# A minibinder for the repressor glcR, one substitution at a time

The target is the HTH-type transcriptional repressor glcR from Gammaproteobacteria.

Target sequence: MPVQTNLALAQALSPDLNITVVTNAPDIAVLLINHPAAEVIMLGGQIQKSTGGAVGQTAINQIQGILFDQAFIGGCAMSPEAGLTGFNYADCEFKKVAMAQSNQVIVGLTADKIPAVARFSVAKCHEISTLVVEEKLDKELLEAFEAEEMTLITV

Starting minibinder: SDVDLPGESDEERFERKAASVYARMIIANNNRKLEAYIAEKGLILNAAEKKELLKELDHRYAFI

All structures and binding effects described here are computed predictions, not measurements.

## The binder's first helix

Trial 1 tests F14M, and predicted binding goes down relative to the starting design, our first baseline. The binder's F14 lies against target G108, L109, T110, V132, V133, E134 and V155. Methionine reaches all but G108, which suggests that a flexible chain covers this patch less well than a broad ring. F14 stays.

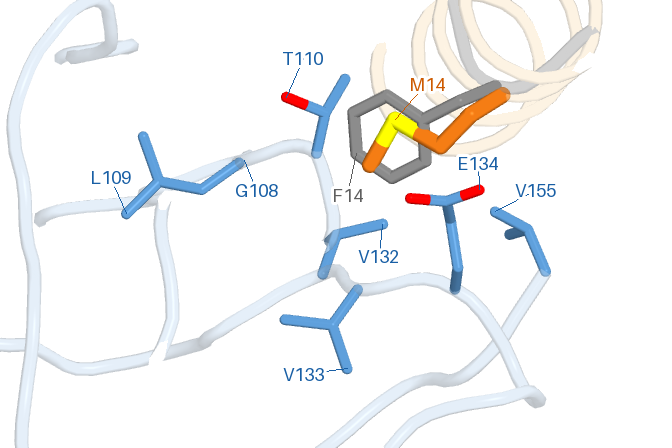
F14M, with the old side chain in gray, the new one in orange, and target residues including G108, V132 and V155 in blue. Throughout, dashed lines are the polar contacts of just the one model drawn; the text follows the consensus of the predictions, so the two can differ.

Once Y22P is made in trial 2, the predicted interaction is severely undermined. The binder's Y22 nestles among target T5, L9, F72, I106 and V132 and hydrogen-bonds to the G108 backbone. The proline variant cannot be placed reliably, but losing the ring and disrupting the helix are both plausible causes. Y22 stays.

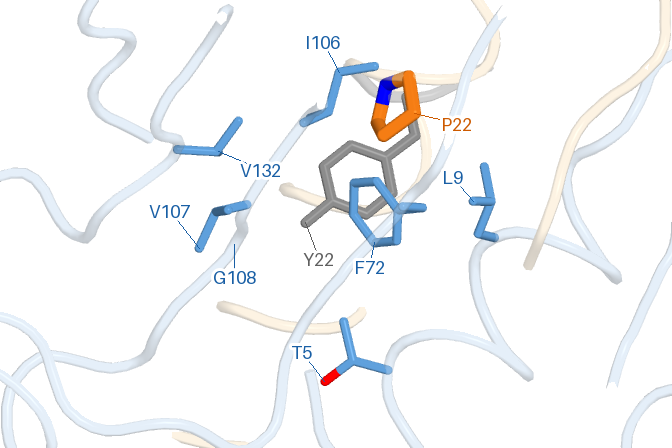
Y22P, with target residues including L9, F72, I106 and G108.

In trial 3, the computed call for N29D is a loss. Both side chains touch target Q70, but aspartate brings a negative charge close to target D69. Repulsion is the likely cost, and the baseline keeps N29.

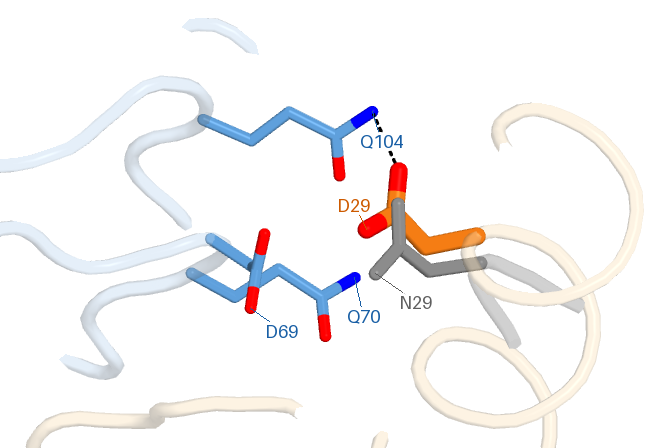
N29D, with target D69, Q70 and Q104.

In trial 4, I26L improves predicted binding. Leucine meets the same hydrophobic target residues as isoleucine: L9, L17, I19 and F72. These contacts alone do not explain the gain. Leucine may fit better or favor the helix, and elsewhere binder H59 gains hydrogen bonds to target I19 and T20 while binder R60 leaves target N18. I26L joins the baseline.

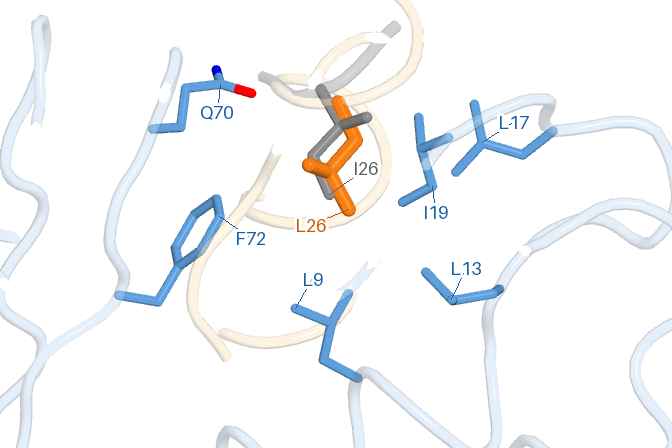
I26L, with target residues including L9, L17, I19 and F72.

If L26N goes ahead, as in trial 5, the baseline is expected to be much the better binder. Asparagine only grazes target L17 and gives up L9, I19 and F72. Although close to leucine in size, its polar amide is probably a poor match for this greasy surface. L26 stays.

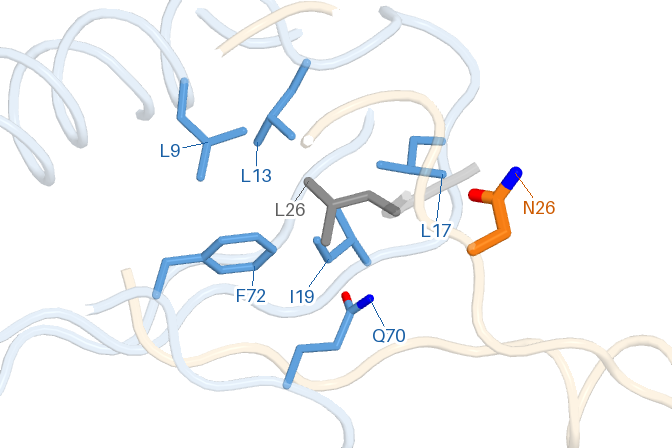
L26N, with target residues including L9, L17, I19 and F72.

Compared with the baseline, N29P in trial 6 produces far looser predicted binding. Proline loses target Q70 and finds no lasting partner, while the salt bridge from binder K51 to target D16 also disappears. Proline lacks the backbone NH that helical hydrogen bonding needs, so distortion may spread beyond this site. N29 stays.

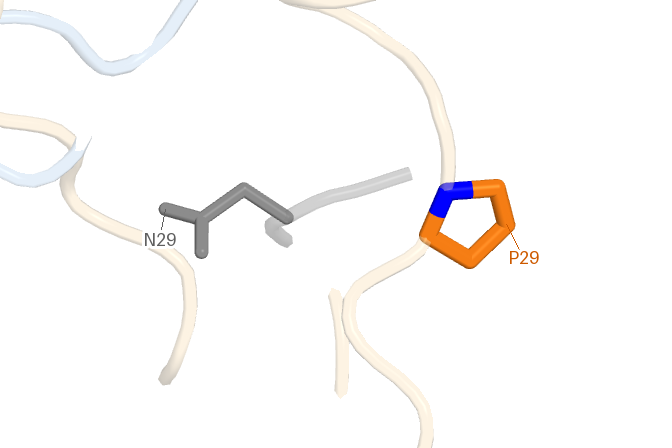
N29P, with the old binder laid onto the new pose and no target residue close enough to draw.

## The binder's strand and the early turns of the first helix

Trial 7 tests H59F in the binder's strand, and predicted affinity goes up. Histidine touches target N18, I19 and E39, with hydrogen bonds to T20 and the I19 backbone. Phenylalanine rests on I19 and pairs backbone to backbone with T20.

Other contacts move too: binder I27 and K55 pick up target L17 and N18, respectively, while binder L26 loses target L9 and L17. The benefit may therefore come from a reseated strand as well as from the ring itself. H59F joins I26L in the baseline.

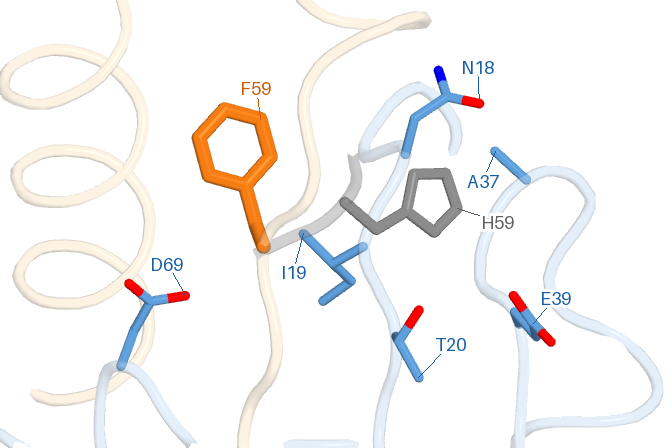
H59F, with target residues including N18, I19, T20 and E39.

Once K17R is made in trial 8, the predicted interaction is essentially preserved. Either residue leans from the helix onto target V155, presumably through the hydrocarbon stretch that both side chains have. The baseline keeps K17.

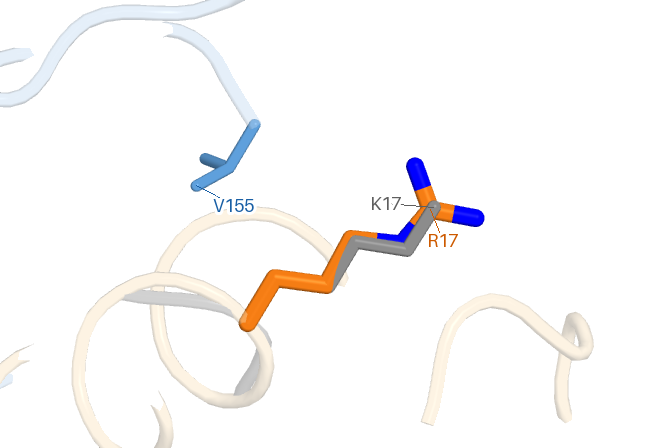
K17R, with target V155.

The computed call for A62L in trial 9 is no real change. Binder A62 touches target F68 and A71 and pairs with the backbones of Q70 and F72. Leucine keeps all this and also reaches target V22 and A98, but binder I64 loses backbone hydrogen bonds to target N6 and G74. Gains and losses may cancel, and A62 stays.

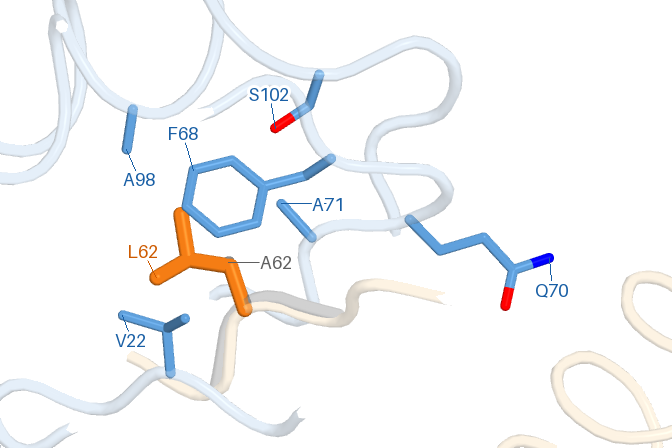
A62L, with target residues including V22, F68, A71 and A98.

In trial 10, A18D has little effect on predicted binding. This helical alanine only brushes target T5, V132 and V155. Aspartate contacts T5 and V132 more fully and hydrogen-bonds to T5, while binder Y22 loses V132. The cost of partly burying a charge may offset the new bond. A18 stays.

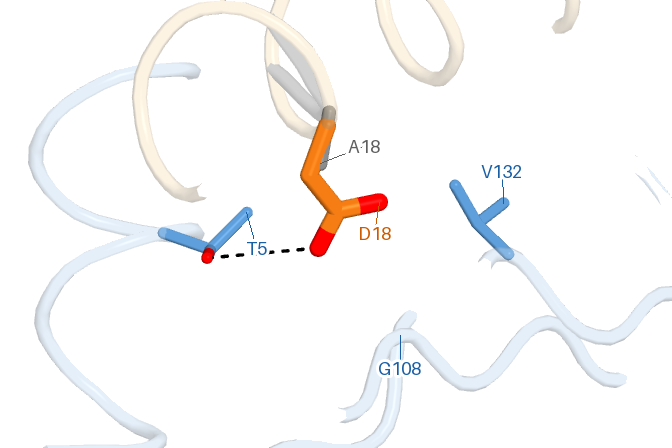
A18D, with target T5, G108 and V132.

If E15D goes ahead, as in trial 11, it is expected to roughly match the baseline. Binder E15 lies against target Q4 and T5. The shorter aspartate adds contact with target V3 and hydrogen bonds to T5, but such bonds may merely replace those made with water. E15 stays.

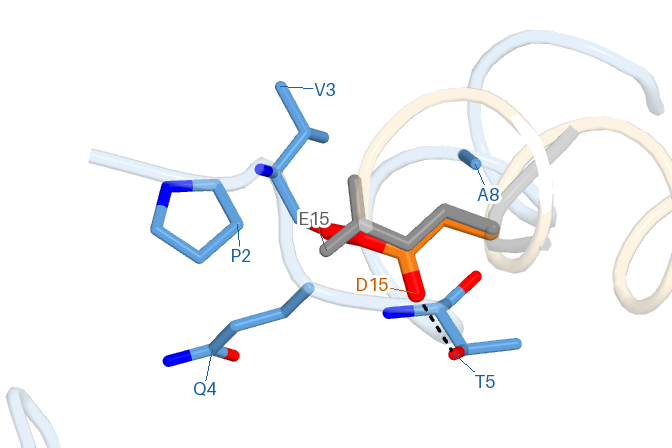
E15D, with target residues including V3, Q4 and T5.

## The strand's aromatic side chains

Compared with the baseline, F63I in trial 12 produces looser predicted binding. In the baseline, binder F63 sits among target N6, L9, A10, L13, V21, I28 and F72, and pairs with the V22 backbone. Isoleucine instead faces the target's I63, F68, A71, F94 and A98, and pairs with Q70 and F72.

This is much the site that F63 occupies in the starting design, so the strand appears able to slide by one residue, which turns each side chain to the opposite face. The large ring may hold the baseline's alignment better than isoleucine can. F63 stays.

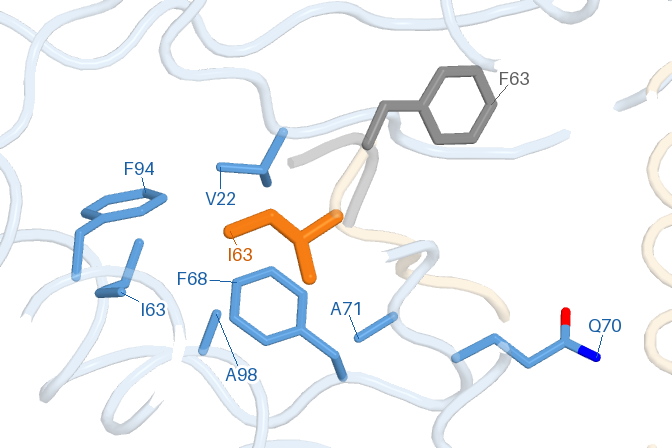
F63I in the binder, with target residues including I63, F68, A71, F94 and A98.

Trial 13 tests Y61F, and predicted affinity is about flat. Both rings touch target I19, D69 and Q70, and backbone pairing with target T20 and V22 persists. The hydroxyl seems to contribute little. Y61 stays.

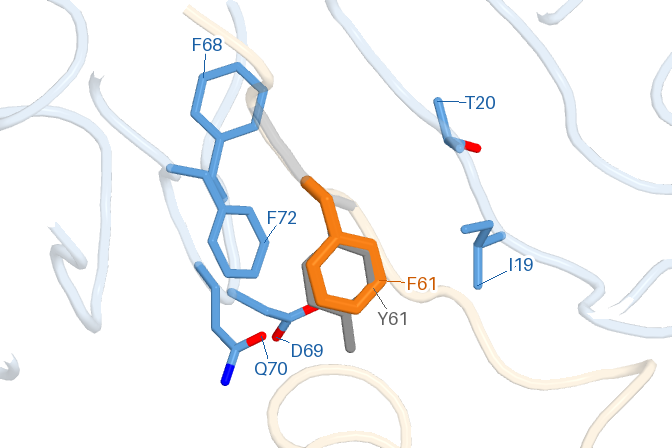
Y61F, with target residues including I19, T20, D69 and Q70.

## Contacts from both helices

Once K55A is made in the binder's second helix, in trial 14, the modelled interaction remains much as in the baseline. Alanine still touches target N18, suggesting that lysine's length and charge add little here. K55 stays.

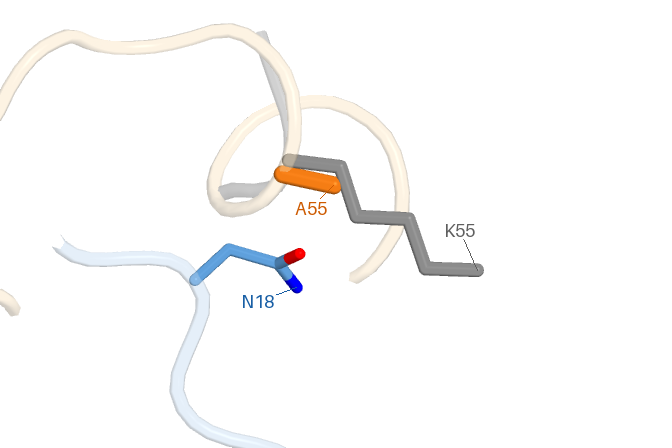
K55A, with target N18.

For L26M in trial 15, the predicted call is no appreciable change. In the current baseline, leucine contacts target I19 and F72. Methionine keeps F72 and trades I19 for target L9 and L13, apparently an even exchange of hydrophobic surface. L26 stays.

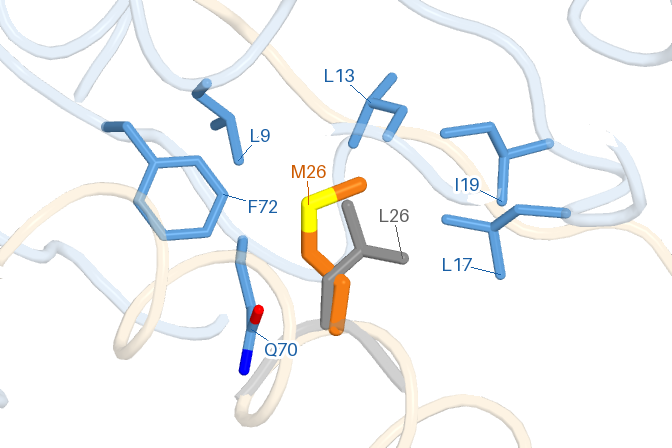
L26M, with target residues including L9, L13, I19 and F72.

In trial 16, E15A leaves predicted binding about the same. Where glutamate rests against target Q4 and T5, alanine only skims V3, Q4, T5 and A8. Together with E15D, this suggests that neither charge nor close contact matters much at this position. E15 stays.

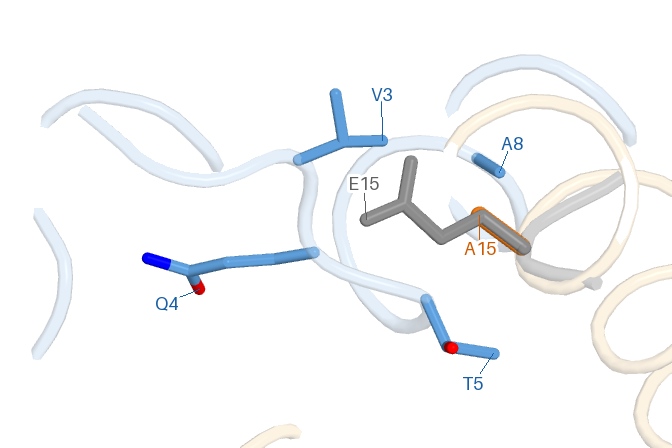
E15A, with target V3, Q4, T5 and A8.

## The whole interface

The best design carries I26L and H59F. It is predicted to bind far better than the start, with a confidently modelled interface.

Final sequence: SDVDLPGESDEERFERKAASVYARMLIANNNRKLEAYIAEKGLILNAAEKKELLKELDFRYAFI

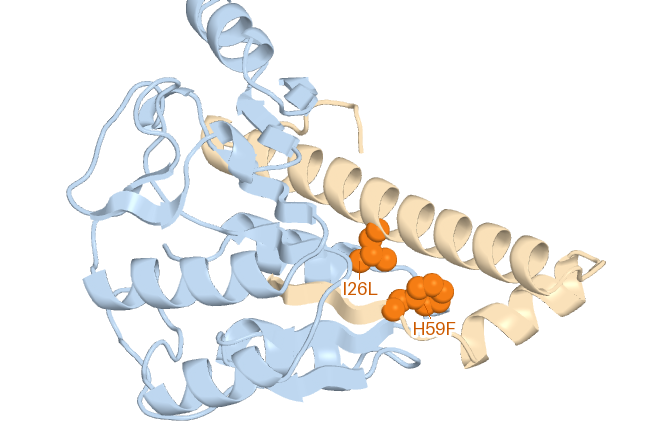
The final complex, with the target in pale blue, the binder in pale orange, and the side chains changed by I26L and H59F as orange spheres.

The predictions favor a helix that presents large hydrophobic side chains to this target. Binder F14 covers the patch around target L109 and V132, and Y22 combines ring packing with a hydrogen bond to target G108. Binder position 26 needs a nonpolar side chain near target F72: leucine does better than isoleucine, and methionine about matches leucine. Neutral asparagine is the best residue tried at binder position 29.

They also favor a strand that pairs with the target backbone on both sides, along T20 to V22 and D69 to G74, with phenylalanine at binder positions 59 and 63. Binder positions 15, 17, 18, 55, 61 and 62 tolerate the substitutions tried, and extra contacts there bring no clear predicted gain.

In the binder, the predictions argue against proline at helical positions 22 and 29, a polar side chain at 26, a negative charge at 29 beside target D69, and giving up the rings at 14 and 63.